# Designing a minibinder against XpsE

A tyrosine flanked by aspartates marks this site on XpsE, the type II secretion ATPase of Xanthomonas campestris. Around it lie alanines, leucines, phenylalanines and a glycine-rich loop. All structures and effects described here come from a structural model, so they are plausible but have not been measured.

Target sequence: MEQRSAETRIVEALLERRRLKDTDLVRARQLQAESGMGLLALLGRLGLVSERDHAETCAEVLGLPLVDARQLGDTPPEMLPEVQGLSLRFLKQFHLCPVGERDGRLDLWIADPYDDYAIDAVRLATGLPLLLHVGLRSEIDDLIERWYG

Starting minibinder, 93 residues: MDKAFELIEEYLKEEVKDKVEDDDDKEEIYKKIKPYVKEQKERLKKKIKDGKKVTKEDILKFLYAGEALFGEGDDNEESKEELAKKVIKELEE

Predicted structure:
């Protein structure tokens, strides 16, 4: 049995939890067909799914912890040179932030944990296995600005 | 298909050539480009084999993520858009 994509499962969970209306999904799919944009990104852009519902549902569907980036301090921890090689533009573009290293794994806080391209790029660039934690996009973006802005 | 990915590989090499001054740093980065392109090529080939369409967003994510591997550049968003259109055209042939 072929598994549905993570994005598909998240959209279905949003519908089941009544955090996304069927009529809004139909409209979003029509706009997606015209633009080629990812469906979850479009749903958020249109305000049809709240930032919190997005993060909570991603975390639940993917079995990842949900974290609060506001709890982190004003300065980044010291990180390996390979981690420092990730550009600020990349972090902002993909709404993800390295927050530390633990037991040889990179703690990566991310708003869109289904984004395989960005996750693969971080893994290849750092040479580290990743620990993914889901956070709210605005809070991760604020963390990036607080640490590197 | 291979032609499309050659376009991407050459783009990434050109970014390193233009943006990185130290020859030893260039060489270290060049070692990473080919495995990265190979891995993403296999991902996109699987998507096509499964009957799914490769989108402009797929190629743009590929290019932006590749930039992270190779350090900072002054992003030329227009050139990435133009390359993504070329790559999509090559894949649809």
């Amino acid at each position: 049995m072929e598994q549905r994509s993570a994005e598909t499962r998240i959209v279905e969970a949003l519908l089941e939890r009544r955090r996304l209306k069927d009529t809004d999904l139909v409209r979003a799919r029509q706009l997606q067909a015209e633009s080629g944009m990812g469906l979850l990104a479009l749903l958020g852009r249109l305000g049809l799914v709240s930032e919190r519902d997005h993060a909570e549902t991603c975390a639940e569907v993917l079995g990842l912890p949900l974290v609060d980036a506001r709890q982190l301090g004003d300065t980044p921890p010291e990180m390996l040179p390979e981690v420092q090689g990730l550009s600020l533009r990349f972090l902002k573009q993909f709404h993800l932030c390295p927050v530390g290293e633990r037991d040889g794994r990179l703690d990566l806080w991310i708003a869109d944990p289904y984004d395989d391209y960005a996750i693969d790029a971080v893994r290849l660039a750092t040479g580290l296995p990743l620990l993914l934690h889901v956070g709210l996009r605005s809070e991760i973006d604020d963390l990036i600005e607080r640490w590197y802005g | 298909m291979d032609k499309a990915f050659e376009l991407i590989e050459e783009y990434l090499k050109e970014e390193v050539k233009d943006k990185v001054e130290d020859d030893d740093d260039k060489e270290e980065i060049y070692k990473k480009i080919k495995p990265y392109v190979k891995e993403q090529k296999e991902r996109l080939k699987k998507k096509i084999k499964d009957g799914k369409k490769v989108t402009k967003e797929d190629i743009l994510k590929f290019l932006y993520a590749g930039e992270a591997l190779f350090g900072e550049g002054d992003d030329n968003e227009e050139s990435k858009e133009e390359l993504a259109k070329k790559v999509i055209k090559e894949l649809e042939e």

The binder faces the site mainly with its second and third helices. Each variant carries mutations in the binder and is compared with the template, the best design up to that point.

## Along the target's Y117 helix

Do Y36F and L69F weaken binding? The binder's Y36, in helix 2, rests on target L124, and its L69, in helix 3, on target A121 and A125.

Prediction: no, binding is far stronger, and this variant becomes the template. F36 adds target D120 and A121 to its contacts, while F69 adds L124. Two nonpolar rings probably cover this patch of small and greasy side chains more fully, though their separate shares are unknown.

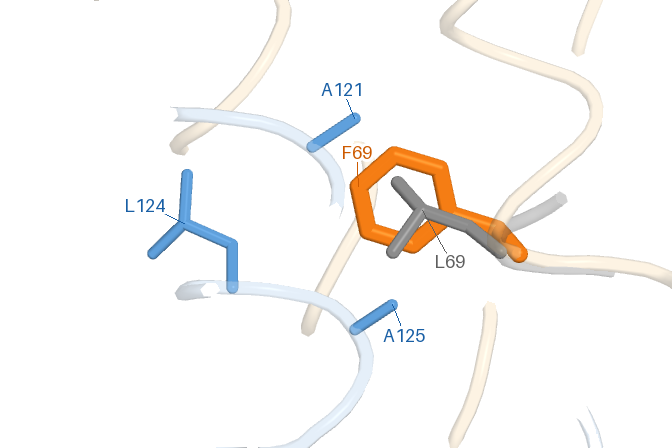
L69F beside target A121, L124 and A125, with the old side chain gray, the new one orange and target residues blue. Dashes in these pictures mark polar contacts in a single prediction; the text goes by what most predictions agree on, which may be fewer bonds.

Would binding stay the same with R43H, T55H and D75E? Binder R43 lies against target D116 and Y117 and forms salt bridges with D116 and D120. In the binder's loops, T55 grazes target G36 and D75 leans on target R89.

Prediction: no, it decreases, and the template stands. H43 hydrogen-bonds to D120 but makes neither salt bridge, H55 settles against G36, and E75 only brushes R89. Mostly uncharged, histidine is probably a poor substitute for arginine between two aspartates.

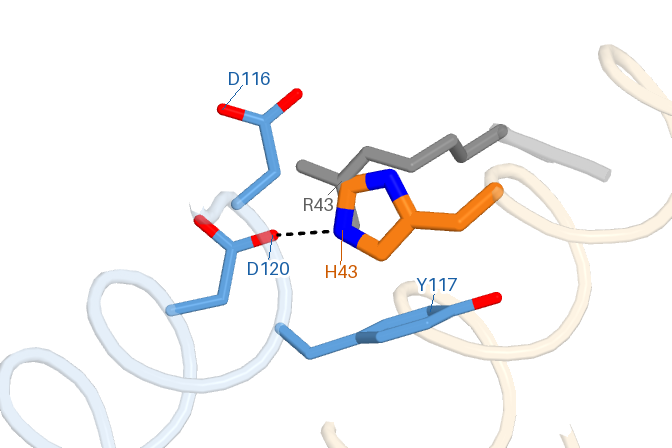
R43H with target D116, Y117 and D120.

What do K46Y, F69E and D75Y do to binding? Binder K46 has no steady partner, F69 covers target A121, L124 and A125, and D75 touches target R89.

Prediction: they weaken it greatly, and the template is kept. The model cannot place this binder with confidence. A carboxylate forced onto the nonpolar patch under position 69 is a likely cause, although the two tyrosines may contribute.

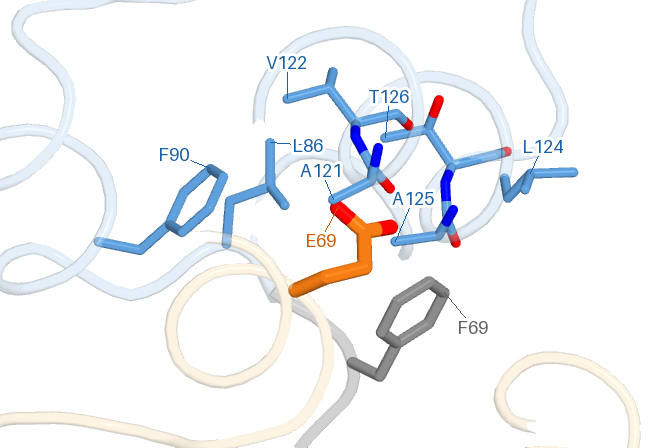
F69E laid onto the template's pose, with target residues including A121, L124 and A125.

What is the verdict on P35E with E39L? In binder helix 2, P35 hardly reaches target L124. E39 forms a salt bridge with target R123 but also sits near the like charge of D120.

Prediction: highly beneficial, so both mutations enter the template. E35 now lies on L124, and L39 on D120. Relief of charge repulsion may outweigh the lost salt bridge, and removing a proline may steady the helix.

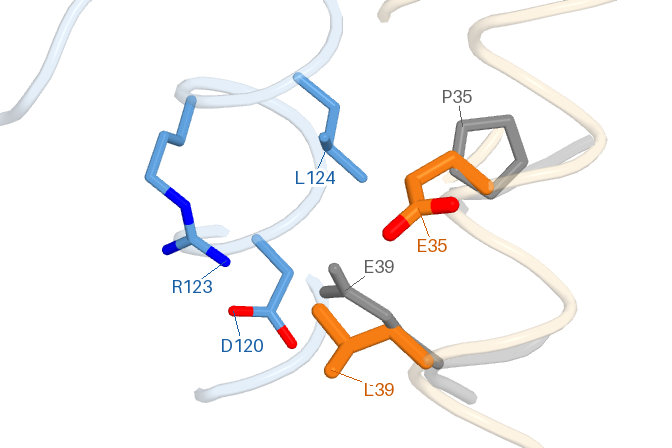
E39L and P35E with target D120, R123 and L124.

Would a variant with R43V and F69S bind better or worse? Binder R43 pairs with target D116 and D120, while F69 covers target A121, L124 and A125.

Prediction: far worse, so the template stays. No reliable pose emerges. Valine cannot form salt bridges and serine is too small and polar to replace a ring, so two anchors probably go at once.

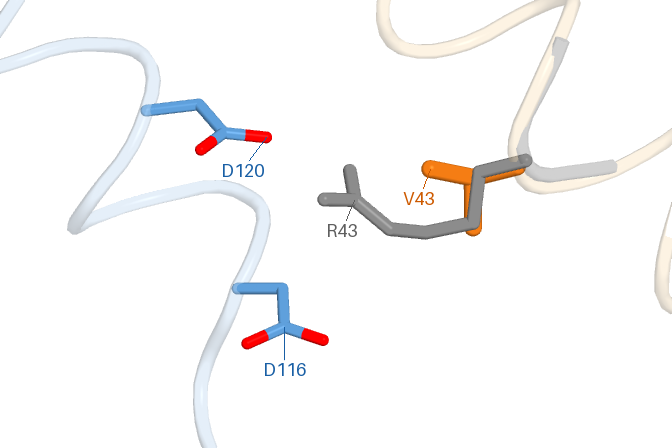
R43V laid onto the template's pose, with target D116 and D120.

Are L44Y, E67Y and F69M likely to hurt the interaction? Binder L44 skims target Y117, E67 forms a salt bridge with target R89, and F69 sits on the nonpolar patch around target A121.

Prediction: yes, they hurt it, and none is kept. Neither tyrosine finds a steady partner, while M69 touches the same residues as F69. The lost salt bridge may be responsible, or flexible methionine may fit less snugly than a ring.

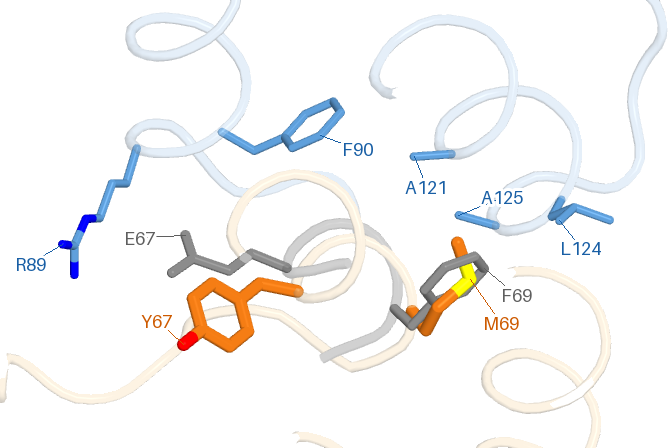
F69M and E67Y with target R89, F90, A121, L124 and A125.

Do R43Y and F62L make a weaker binder? Binder R43 bridges target D116 and D120, and F62 rests against target Y117.

Prediction: yes, much weaker, and the template remains. Y43 touches D116, Y117 and D120 and hydrogen-bonds to D120, but L62 loses steady contact. Binder Q40 also loses its hydrogen bond to D120. The tyrosine's extra contacts apparently cannot repay the lost charge pairing and aromatic packing.

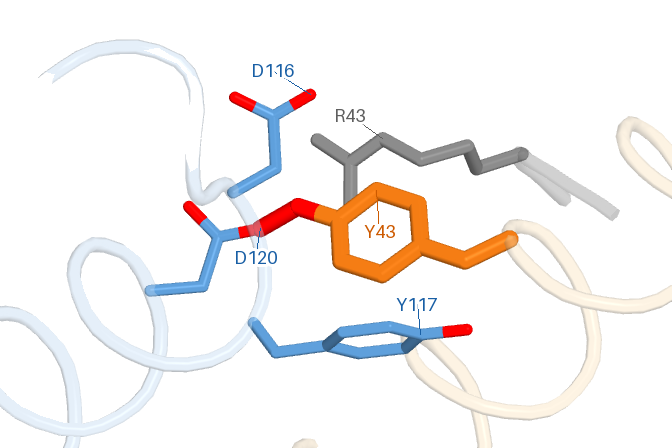
R43Y with target D116, Y117 and D120.

## Around the target's F94, Y117 and L124

If K52R and Y64R were the only differences, would binding hold? The binder's loop residue K52 forms a salt bridge with target E2, and its Y64 lies across target Q93 and F94.

Prediction: yes, it stays about the same, and the template is unchanged. R52 merely grazes target S5, suggesting that the E2 bridge matters little. R64 keeps both of the tyrosine's contacts, probably through its long stem and flat tip.

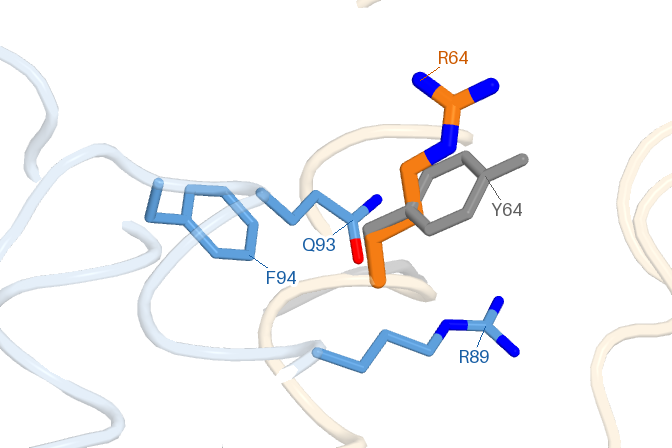
Y64R with target R89, Q93 and F94.

How do E35F, Q40E and E67R affect binding? Binder E35 lies on target L124, Q40 touches target Y117 and hydrogen-bonds to D120, and E67 pairs with target R89.

Prediction: they weaken it sharply, and all are dropped. The binder has no dependable placement. E40 would put an acid beside D120, and R67 a positive charge beside R89, so repulsion is a reasonable explanation. The part played by F35 is unclear.

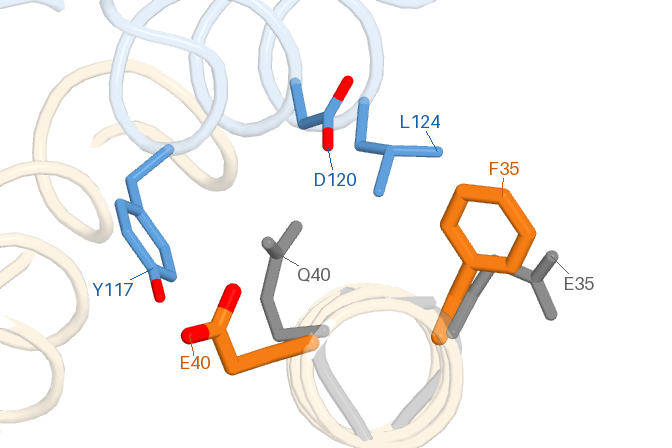
E35F and Q40E laid onto the template's pose, with target Y117, D120 and L124.

What is the verdict on E35A, A65P and D75E? Binder E35 touches target L124, A65 nestles against target F94 and Y117, and D75 now has a salt bridge with target R89.

Prediction: severely detrimental, so the template stands. The model settles on no trustworthy pose. Proline lacks the backbone hydrogen a helix needs, and at position 65 it may distort helix 3 where it meets the target. The other mutations cannot be cleared of blame.

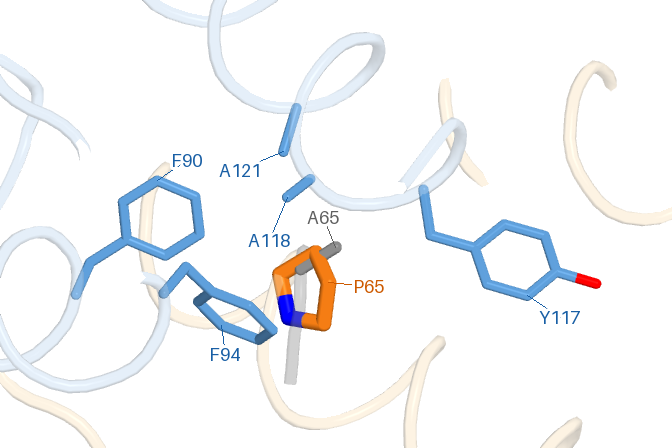
A65P with target F90, F94, Y117, A118 and A121.

Would E35R with A65S bind better or worse? Again, binder E35 starts on target L124, and A65 against target F94 and Y117.

Prediction: neither, it binds about as well, and the template is kept. R35 only brushes L124. S65 retains Y117, gives up F94 and hydrogen-bonds to the backbone of target A118. Serine seems small enough for this spot, and position 35 appears not to need a negative charge.

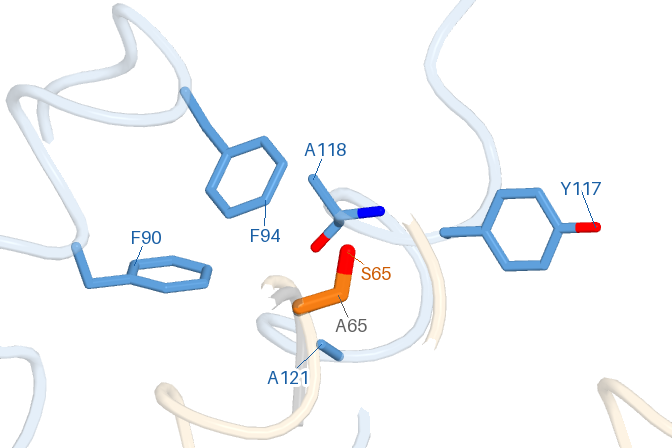
A65S with target F90, F94, Y117, A118 and A121.

Should we expect F36V, K61Q and A65E to harm the interaction? Binder F36 covers target D120, A121 and L124. K61 lies along target Y117 and forms a salt bridge with D115, while A65 meets target F94 and Y117.

Prediction: yes, badly, and none is adopted. No convincing pose is found. Each mutation has a plausible cost: valine covers less surface, glutamine drops the positive charge, and glutamate crowds a charge against aromatic rings.

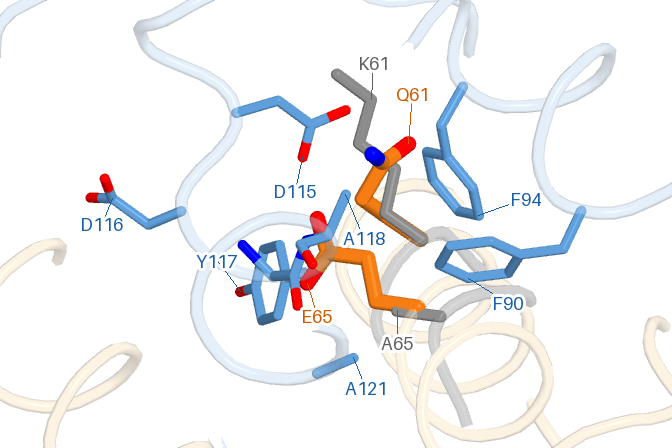
A65E and K61Q laid onto the template's pose, with target residues including F94, D115 and Y117.

Do F36W, L44F and D75F weaken binding? Binder F36 sits on target D120, A121 and L124, L44 just reaches target Y117, and D75 pairs with target R89.

Prediction: yes, greatly, and the template stays. The pose again becomes uncertain. Tryptophan may overfill the space that suits phenylalanine, and F75 cannot make a salt bridge, but three simultaneous enlargements leave the cause open.

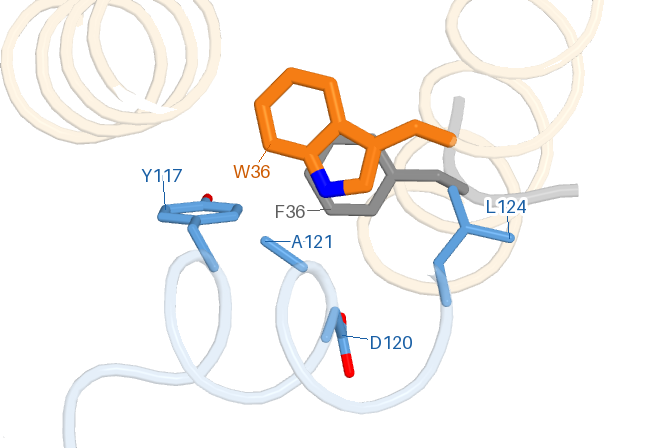
F36W with target Y117, D120, A121 and L124.

## The target's G36 loop and the flanks of the site

Would binding remain the same with L39V and E57A? Binder L39 rests on target D120. E57, in helix 3, touches target G36 and M37 and hydrogen-bonds to the backbone of G38.

Prediction: yes, roughly the same, and the template is retained. V39 grazes D120 and L124, while A57 keeps only G36. The glutamate's hydrogen bond seems to be worth little, perhaps because water is an equally good partner.

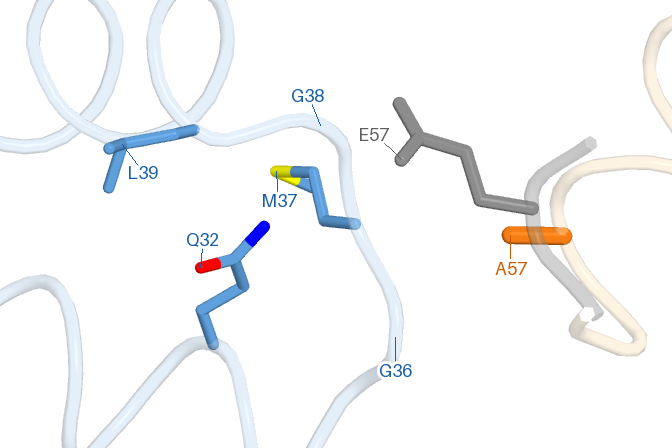
E57A with target Q32, G36, M37, G38 and L39.

What do Q40G and E67I do to binding? Binder Q40 lies against target Y117 and hydrogen-bonds to D120, and E67 forms its salt bridge with target R89.

Prediction: they weaken it substantially, so both are discarded. G40 scarcely meets Y117, and I67 has no steady partner. Losing both polar links probably explains much of this, and glycine may also loosen helix 2.

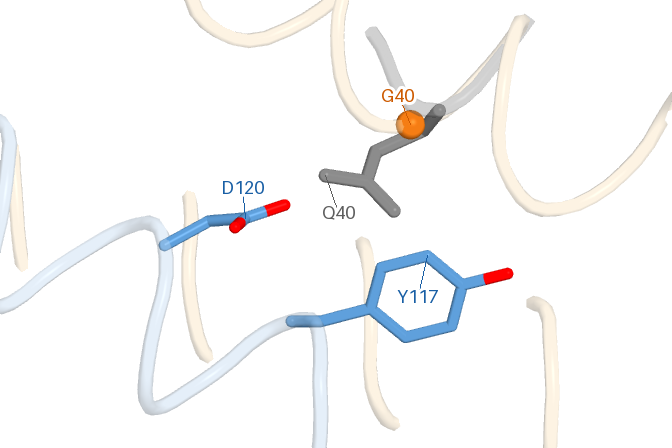
Q40G with target Y117 and D120.

What is the verdict on L39I, E57W and S79E? Binder L39 touches target D120, and E57 meets the target's G36, M37 and G38. S79, in binder helix 4, has no steady contact.

Prediction: beneficial, and all three enter the template. W57 spreads over target M37, G38 and A41, and binder T55 gains packing and a backbone hydrogen bond with target G36. I39 lightly touches target D120, R123 and L124, while E79 still has no partner. A broad ring lying on a loop of small and nonpolar residues is the likeliest source of the gain, though it is not tested alone.

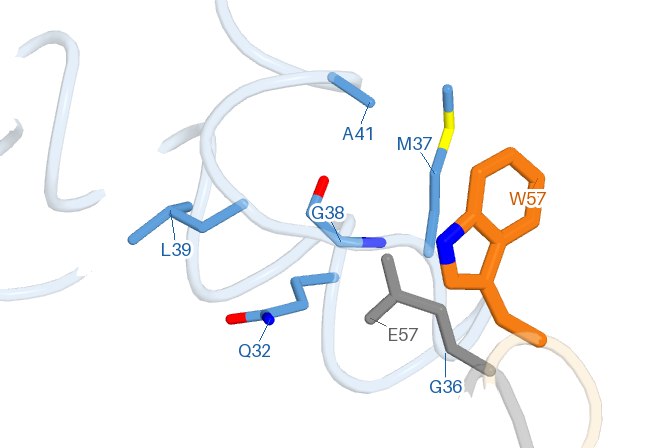
E57W with target Q32, G36, M37, G38, L39 and A41.

Would D58A with Y64R bind better or worse? Binder D58 skims target Y117, and Y64 lies on target Q93 and F94.

Prediction: about the same, so the template holds. A58 also skims Y117, and R64 once more preserves both contacts. Neither position seems to depend on its original chemistry.

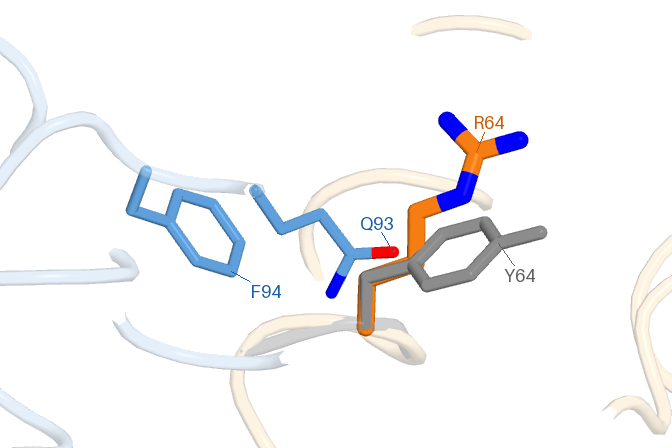
Y64R with target Q93 and F94.

## What the target asks of a binder

The best design carries Y36F, L69F, P35E, E39I (by way of leucine), E57W and S79E. It has a confidently modelled interface and is predicted to bind far better than the start.

Final sequence: MDKAFELIEEYLKEEVKDKVEDDDDKEEIYKKIKEFVKIQKERLKKKIKDGKKVTKWDILKFLYAGEAFFGEGDDNEEEKEELAKKVIKELEE

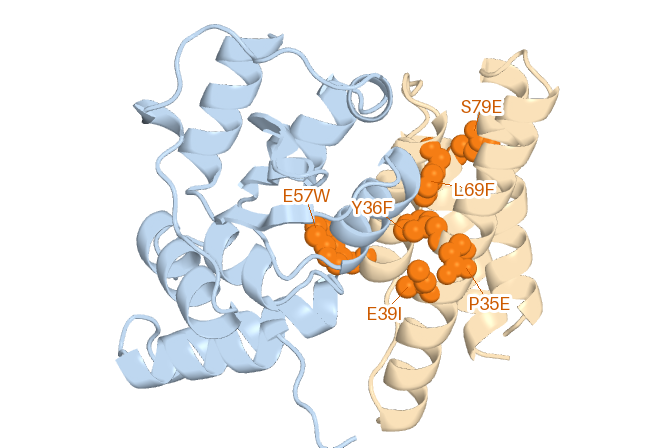
The whole final complex, with the target pale blue, the binder pale orange and side chains that differ from the start as orange spheres.

The predictions favor phenylalanines at binder positions 36 and 69, covering target A121, L124 and A125, and a tryptophan at 57 against the target's M37, G38 and A41. Around target Y117, they favor the binder's Q40, K61 and F62, with a small residue such as alanine or serine at 65. Charges should complement the target: binder R43 faces D116 and D120, and binder E67 faces R89. An aliphatic residue suits binder position 39, while 35, 52, 58 and 64 tolerate some change.

The predictions argue against acids near target D120, polar residues at binder position 69, and proline or glutamate at 65. Variants replacing binder F36, Q40, R43, E67 or D75 all fare worse. Because mutations always come in groups, these preferences for individual positions remain inferences.